Engineer: Here are the sequences we start from, with each chain numbered in sequence from 1.
The target, a coiled-coil protein from Legionella israelensis: MNKKTEPLINLLDADTHDNIIRLQQKLKGLKTEISVKLESLTKEHEEYKYLQQLAEEVDIAIQQIENLMNRPITDDEADTIYNNVPMEEFSKKIANRVKEISRLKEKF
The starting binder, an antibody Fv made of VH and VL: VH: QVQLVQSGAEVKKPGASVKVSCKASGYRFTFHYIHWVRQAPGQGLEWMGTIHPRFRKANYAQKFQGRVSMTRDTSTSTVYMELSSLRYEDTAVYYCARLAIEQSSSSSSSFTDFLPYWGQGTLVTVSS VL: QSVLTQPASVSGSPGQSITISCTGTSSDVGLFDYISWYQQHPGKAPKLMIYEVTKRASGVSSRFSGSKSGNTASLTISGLQAEDEADYYCFSYLSVRNVVFGGGTKLTVL

Computed backbone of the complex, before any changes:
């Protein structure tokens, strides 16, 4: 334990923090909707395989967010983040991800 | 041991400004949000806003927009809350509190925000 | 607009159990485990009692427990004691920009 760290979620500005919360809500809601639909279908139904693949994509997105937000950050890394990537640009990337997920829900 | 030590009580006239300090110790100052919460006599807790010591701007409750300013000094691990154009109803105890964020251990996998550490409070009295 | 509704007051006798409710929306209470509870004695700062709906903060008596059902979170205090007389606030935190406490509940121990 030679360098002290904090998880990335602690270093997010307010806009980015709020976008992560909203994204988690949307992804978990979508996972629930897909699960309910899958239970109503037989495995021979033409949509069954598509919905299974979509559920997997949602699970991967949830895990990617968790892994990113829990990434341990040192003081040196925190200073690099601020100096090289403005938090407004980081927030825009998260917002764009939310828009992409919303379009997946339209396919459902 | 996390500690938040606030500046002493103040008496101000209507129209003046007050600046309350909150000195942090026992943790990595630039890694955690500090919130400001006030409580008028006999009333509930009212959120005023927050600052993250690494960011350039704070986030204010809409009620206080234009009258409140939150700043920090990383060299002294201190945050400041300044409230201007004071009114009689601004008489209150003002608290700073540090945010903690933990990932839920349940199947929800959600991040949970809560306020485990509070300053002792600063009484600001607005009177003629 | 997040509003957490608490009863203005509750009362109980020493040794009894009491429950304080905190009602919000599905996003404030029902879907996620964001509720925390704070105890405040007169003239003192709020003290965290329960976080993540059910988890006791360090040093908090097991007489304090938290739960939820639907969109209502509850703080239960068993074996009521005189020192439990205080104000109690629930809190739900979904946004760094818009944080709301419940209105508070005054607990009187008769």
């Amino acid at each position: 334990m030679n360098k002290k760290t904090e998880p990335l979620i602690n270093l997010l500005d307010a806009d980015t923090h709020d976008n992560i919360i909203r994204l988690q809500q949307k992804l978990k809601g979508l996972k629930t909707e897909i699960s309910v639909k899958l239970e109503s279908l037989t495995k021979e139904h033409e949509e069954y395989k598509y919905l299974q693949q979509l559920a997997e994509e949602v699970d991967i997105a949830i895990q990617q967010i968790e892994n990113l937000m829990n990434r341990p950050i040192t003081d040196d890394e925190a200073d690099t983040i601020y100096n090289n990537v403005p938090m407004e640009e980081f927030s825009k990337k998260i917002a764009n991800r939310v828009k992409e997920i919303s379009r997946l829900k339209e396919k459902f | 041991q996390v500690q938040l030590v606030q500046s002493g009580a103040e008496v101000k006239k209507p129209g003046a400004s007050v600046k309350v300090s909150c000195k942090a110790s026992g943790y990595r100052f630039t890694f955690h949000y500090i919130h400001w919460v006030r409580q008028a006599p006999g009333q509930g807790l009212e959120w005023m806003g927050t600052i993250h010591p690494r960011f350039r701007k704070a986030n204010y409750a809409q009620k206080f927009q234009g009258r409140v300013s939150m700043t920090r000094d990383t060299s002294t691990s201190t945050v400041y809350m300044e409230l201007s154009s004071l009114r009689y109803e601004d008489t209150a105890v003002y608290y700073c509190a540090r945010l903690a964020i933990e990932q839920s251990s349940s199947s929800s996998s959600s991040f949970t925000d809560f306020l485990p550490y509070w300053g002792q409070g600063t009484l600001v009295t607005v009177s003629s | 607009q997040s509003v957490l509704t608490q009863p203005a007051s509750v009362s109980g006798s020493p040794g009894q159990s009491i429950t304080i409710s905190c009602t919000g929306t599905s996003s404030d209470v029902g879907l996620f485990d964001y509720i925390s509870w704070y105890q405040q004695h007169p003239g003192k700062a709020p003290k965290l009692m329960i976080y993540e709906v059910t988890k006791r903060a360090s040093g908090v008596s097991s007489r304090f427990s938290g739960s939820k059902s639907g969109n209502t979170a509850s703080l239960t205090i068993s074996g009521l004691q005189a020192e439990d007389e205080a104000d109690y606030y629930c809190f739900s935190y979904l946004s760094v920009r818009n944080v709301v406490f419940g209105g508070g509940t005054k607990l009187t121990v008769l």
Where on the target does the binder sit?

Analyst: Mostly on helices. The site mixes greasy residues (I9, L11, I20, I21, I65, M69) with acidic ones (D15, D18, E66, D75, D79), plus H17 and K4. The complexes are modelled and the outcomes computed from them; nothing here is measured. The starting binder isn't placed with any confidence, so its contacts can't be read yet.

Engineer: Round 1 is VH S110K, in CDR-H3. It trades a small polar side chain for a long, positively charged one. How does it fare?

Analyst: It is expected to make little difference, so the starting design remains the current lead. Neither version is placed confidently, and no contacts explain the result.

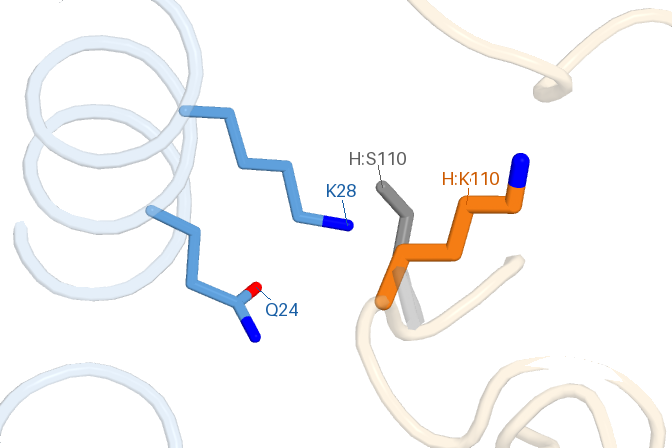
VH S110K, with the old side chain in gray, the new one in orange, and target residues Q24 and K28 in blue. Only one of the repeated predictions is pictured each time, with dashes for its possible hydrogen bonds; a bond that most other predictions lack is treated as absent in the text.

Engineer: Round 2 moves to CDR-H2 with VH R54Y, which gives up a positive charge for an aromatic ring. Does that pay?

Analyst: No, the swap is expected to hurt, and R54 stays. The pose is again too uncertain to supply a reason.

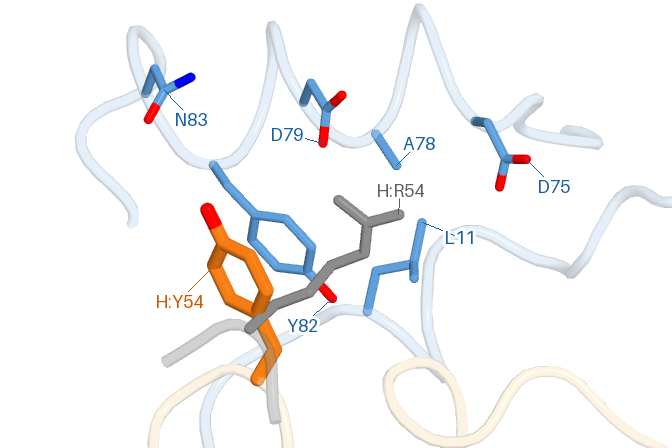
VH R54Y beside target residues L11, D75, A78, D79, Y82 and N83.

Engineer: Round 3 is VL V96I in CDR-L3, adding a little nonpolar bulk. V96 has no readable contacts. What does the model say?

Analyst: This one is expected to help, and it becomes the current lead. The binder now settles into a readable pose: I96 packs against the target's A14 and H17, and its backbone hydrogen-bonds to D18. The larger nonpolar side chain may simply fill this spot better.

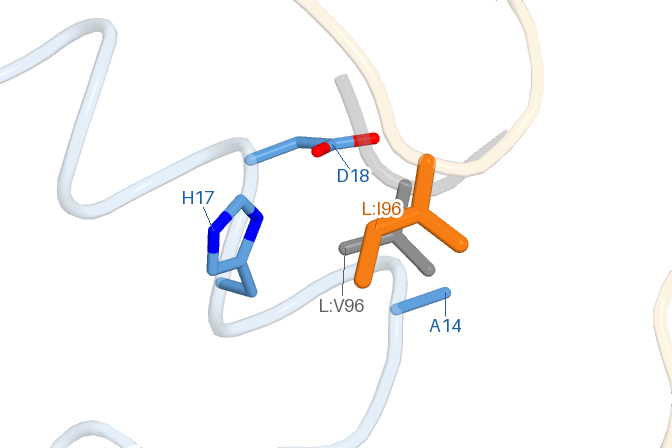
VL V96I beside target residues A14, H17 and D18.

Engineer: With I96 kept, round 4 tries VL Y93D, also in CDR-L3. Y93 packs against the target's H17. What happens when the ring gives way to an acid?

Analyst: Little change is expected, so Y93 stays. D93 makes no lasting contact with the target, which suggests that the tyrosine's packing on H17 contributes little here.

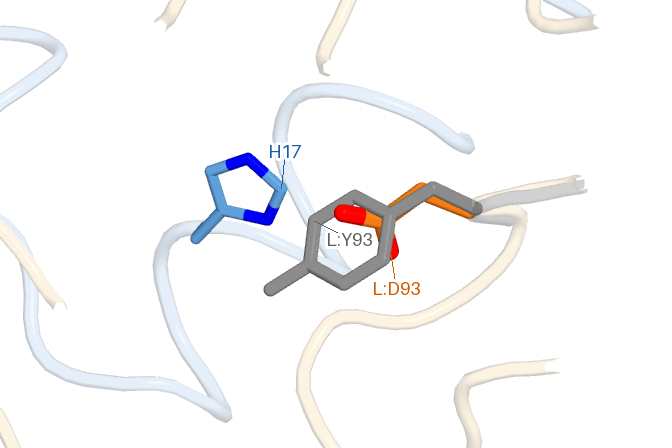
VL Y93D beside target residue H17.

Engineer: Round 5 pairs two swaps, VH Y33A + VL G30L. In CDR-H1, Y33's side chain hydrogen-bonds to the backbone of L12 and A14; in CDR-L1, G30 touches nothing steadily. Together?

Analyst: The pair is expected to hurt badly, and the current lead stands. The model loses its confident pose. Alanine can't make tyrosine's side-chain hydrogen bonds, which may matter, but L30 arrives at the same time and the round can't separate them.

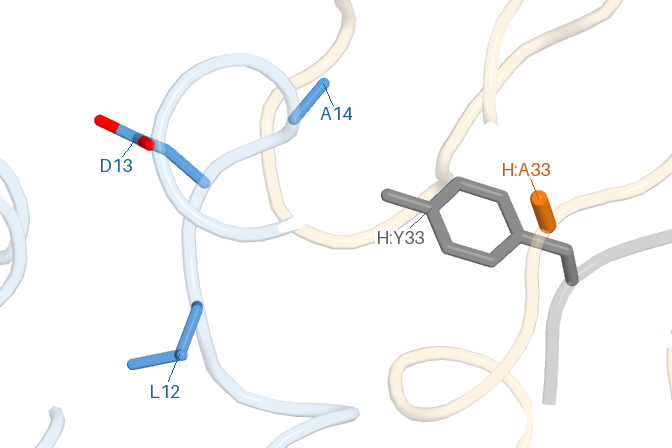
VH Y33A beside target residues L12, D13 and A14.

Engineer: Round 6 is VH F31R, in CDR-H1. F31 packs against E6, L11 and D75 of the target, two of them acidic. Does arginine suit them?

Analyst: Apparently not: a large loss is expected, and F31 stays. The confident pose disappears, so no new contacts can be read. Perhaps the aromatic ring matters more here than a charge that could pair with the acids.

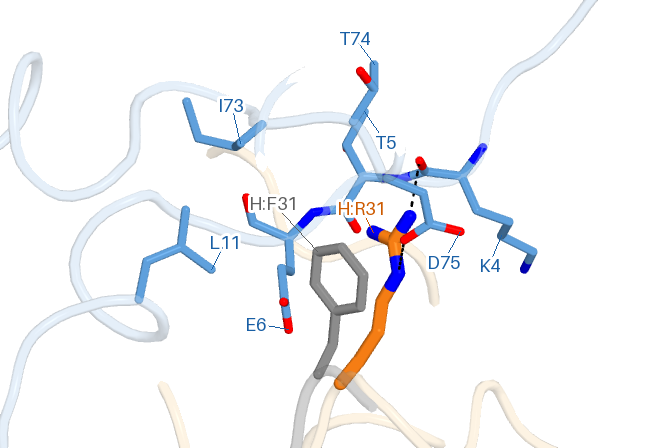
VH F31R beside target residues K4, T5, E6, L11, I73, T74 and D75.

Engineer: Round 7 stays there with VH F31Y. F31 still packs on E6, L11 and D75, and this time the ring is kept. Any different?

Analyst: It is expected to come out about even with the current lead, which keeps F31. Y31 holds all three packing contacts and adds a hydrogen bond to D75. Keeping the aromatic ring probably explains why nothing is lost, though the extra bond brings no visible gain.

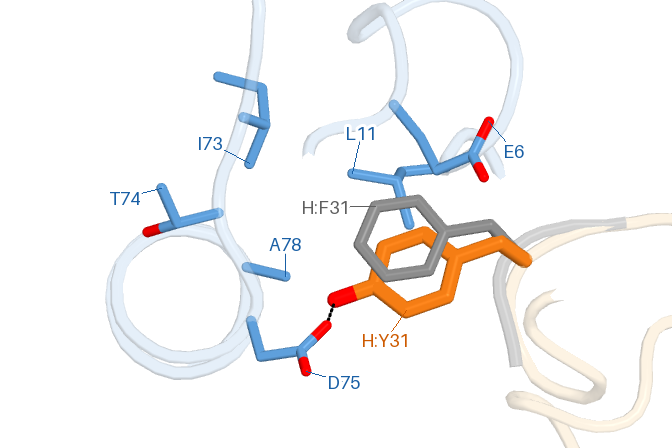
VH F31Y beside target residues E6, L11, I73, T74, D75 and A78.

Engineer: Round 8 goes into CDR-H3 with VH Q103V + VH D113F. Q103 hydrogen-bonds to E66 and N70, and D113 to H17. Both swaps trade a polar side chain for a nonpolar one. What is the verdict?

Analyst: A large improvement is expected, and the pair becomes the current lead. V103 packs on N70, while F113 packs on H17 and I21. Nonpolar side chains may suit this partly greasy surface better than the hydrogen bonds they replace, but the round doesn't show how the two swaps share the gain.

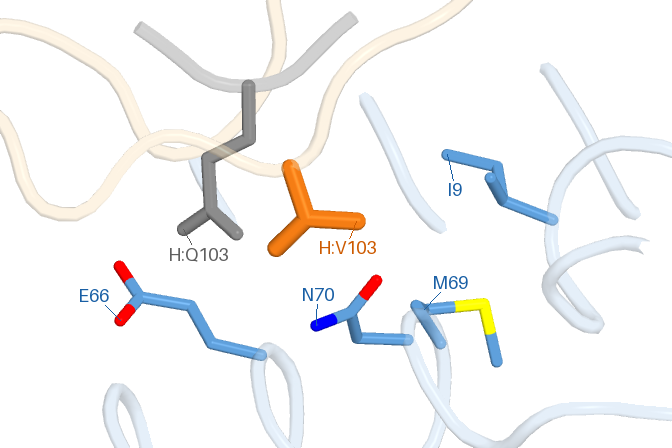
VH Q103V beside target residues I9, E66, M69 and N70.

Engineer: With V103 and F113 in place, round 9 returns to CDR-L3 with VL I96V + VL R97K. I96 packs on A14, H17 and D18 and hydrogen-bonds to D18 through its backbone. R97 packs on A14 and forms salt bridges with D15 and D18. Are these milder versions good enough?

Analyst: The pair is expected to hurt, so both originals stay. V96 keeps its backbone bond but no longer packs on D18, and K97 keeps its salt bridge with D15 but not the one with D18. Weaker contact around D18 may be the cause, though the blame can't be divided.

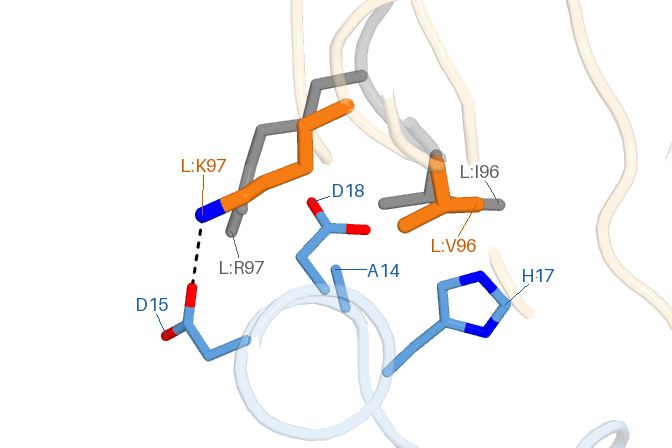
VL I96V + VL R97K beside target residues A14, D15, H17 and D18.

Engineer: Round 10 revisits CDR-H2 with VH R54W. R54 now visibly packs on L11 and forms a salt bridge with D79. Can a large aromatic take over?

Analyst: The model expects it to hurt, and R54 remains. W54 packs on Y82 and M87 instead, and the salt bridge is gone. Like tyrosine in round 2, tryptophan lacks the positive charge that suits this acidic corner, which may be why both fall short.

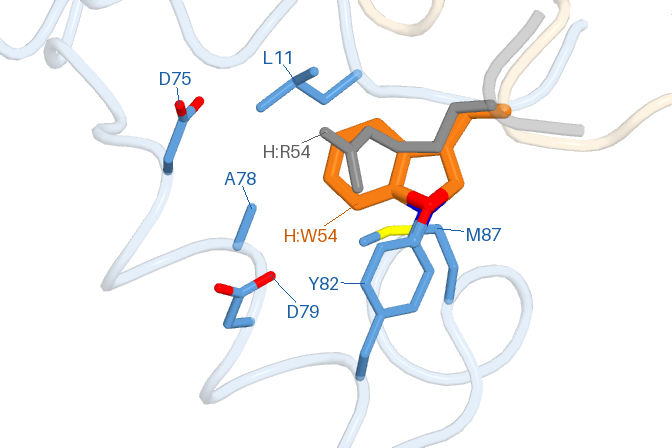
VH R54W beside target residues L11, D75, A78, D79, Y82 and M87.

Engineer: Round 11 is VH F113I, in CDR-H3. F113 packs on H17 and I21. Does the position need a ring?

Analyst: Seemingly not, since the swap is expected to change little; the current lead keeps F113. I113 makes only light contact with I21, while elsewhere VH I101 gains a backbone hydrogen bond to N10 and VL Y34 a hydrogen bond to Q24. Those gains may offset the lost packing.

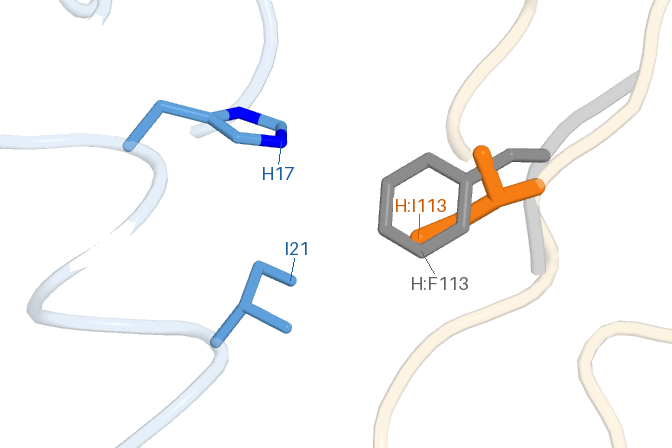
VH F113I beside target residues H17 and I21.

Engineer: Round 12 is VH I101Y, also in CDR-H3. I101 packs on I9. What does tyrosine do there?

Analyst: Its expected effect is close to nil, so I101 stays. Y101 packs on P7 and I9 and hydrogen-bonds to N70, but VH F113 loses its packing on I21 and VL Y93 its packing on H17. Gains and losses may roughly cancel.

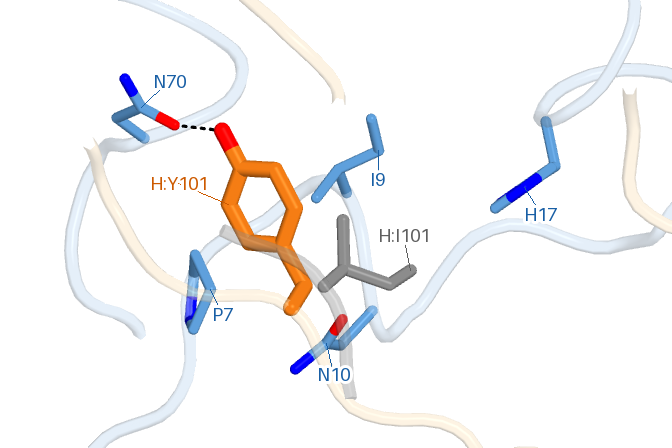
VH I101Y beside target residues P7, I9, N10, H17 and N70.

Engineer: Round 13 is VL I96R, in CDR-L3. I96 packs on A14, H17 and D18, with its backbone bonded to D18. Could a positive charge exploit that acid?

Analyst: It is expected to hurt badly, and I96 stays. R96 packs only on A14, with no contact to D18 at all, and the neighboring R97 stops packing on A14. A long charged side chain is probably a poor replacement for a compact nonpolar one here.

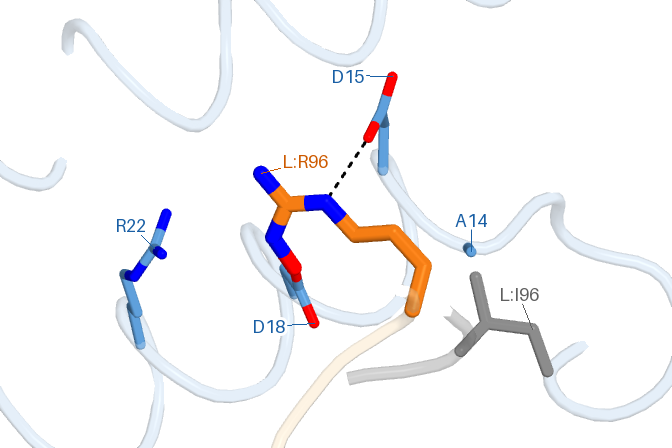
VL I96R beside target residues A14, D15, D18 and R22, with the old binder laid onto the new pose.

Engineer: Round 14 joins VH F55L + VL Y34F. In CDR-H2, F55 packs on L11, L12, D13 and Y82; in CDR-L1, Y34 hydrogen-bonds to Q25. And the result?

Analyst: Together they are expected to hurt, so neither is kept. L55 packs only on D13, and F34 grazes I21 and Q25 without the hydrogen bond. VH S110 also loses its contacts with Q24 and E66. The smaller leucine and the missing hydroxyl are both plausible causes, and nothing here separates them.

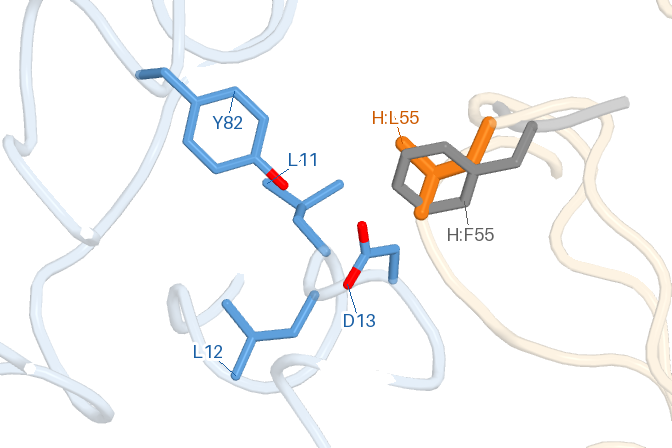
VH F55L beside target residues L11, L12, D13 and Y82.

Engineer: Round 15 combines two CDR-H3 and CDR-L3 swaps, VH F111Y + VL Y93M. F111 packs on I9, Q24 and M69, while Y93 packs on and hydrogen-bonds to H17. Where does that land?

Analyst: Below the current lead, which is unchanged: the pair is expected to hurt. Y111 actually touches more, packing on I9, I20, I21 and Q24 and hydrogen-bonding to H17, but M93 makes no steady contact and VL I96 loses its hold on D18. That last loss may outweigh the gains, though which swap causes it is unclear.

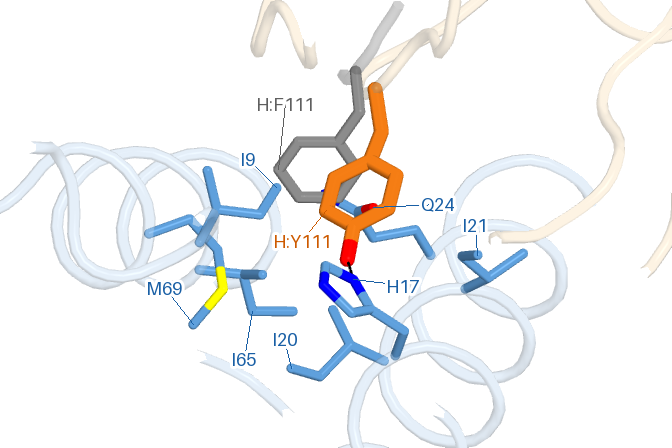
VH F111Y beside target residues I9, H17, I20, I21, Q24, I65 and M69.

Engineer: Round 16 is VH R28L, in CDR-H1. R28 packs on K4 and forms a salt bridge with D75. What follows from removing the charge?

Analyst: The swap is expected to help, and L28 joins the current lead. It still packs on K4, but the salt bridge is gone. One possible reason is that leucine spares K4 a neighbor of like charge, which would have to outweigh losing the bond to D75.

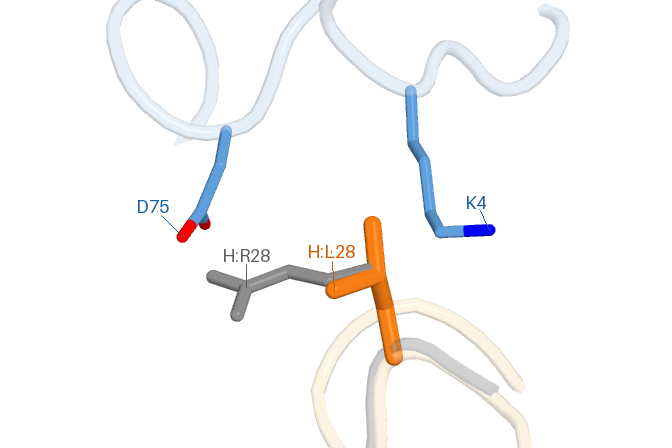
VH R28L beside target residues K4 and D75.

Engineer: So which design finishes on top?

Analyst: The one from round 16, carrying VL V96I, VH Q103V, VH D113F and VH R28L. It is expected to be far better than the start, and its pose is now confident.
The final binder: VH: QVQLVQSGAEVKKPGASVKVSCKASGYLFTFHYIHWVRQAPGQGLEWMGTIHPRFRKANYAQKFQGRVSMTRDTSTSTVYMELSSLRYEDTAVYYCARLAIEVSSSSSSSFTFFLPYWGQGTLVTVSS VL: QSVLTQPASVSGSPGQSITISCTGTSSDVGLFDYISWYQQHPGKAPKLMIYEVTKRASGVSSRFSGSKSGNTASLTISGLQAEDEADYYCFSYLSIRNVVFGGGTKLTVL

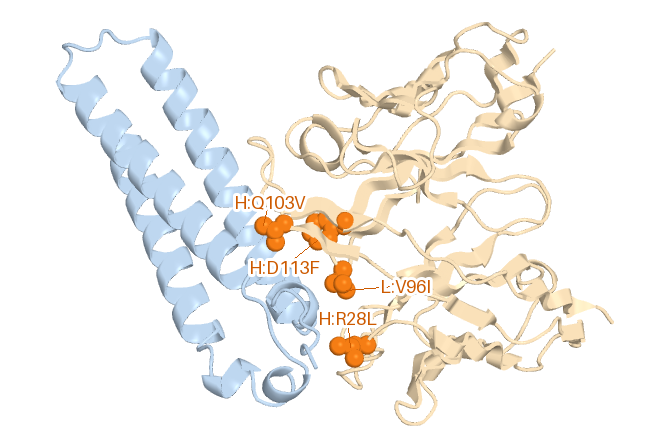
The whole final complex, with the target in pale blue, the binder in pale orange, and the side chains that differ from the start as orange spheres.

Engineer: What does this target want from a binder, then?

Analyst: On VL, the predictions favor isoleucine at 96, against A14, H17 and D18. Valine does worse when tested alone, and arginine much worse. R97 pairs with D15 and D18; lysine looks weaker, but it is only tried alongside I96V. Y93 seems replaceable, at least by aspartate in an early round.

On VH, position 31 wants an aromatic ring against E6, L11 and D75: phenylalanine and tyrosine do equally well, arginine very poorly. Position 54 wants arginine, facing D75 and D79, and neither tyrosine nor tryptophan replaces it. Position 28, beside K4, favors leucine over arginine. So positive charge helps only in the right place.

In CDR-H3, the predictions favor nonpolar side chains at 103 and 113 as a pair over the original glutamine and aspartate. At 113, isoleucine serves about as well as phenylalanine, and 101 accepts isoleucine or tyrosine. F111 lies over I9, I20, I21, I65 and M69 and is best left alone, though its tyrosine version is never tested by itself.

Y33, F55 and VL Y34 also deserve caution. Each makes contacts worth keeping, but each is changed only together with another residue, so its own importance remains a guess.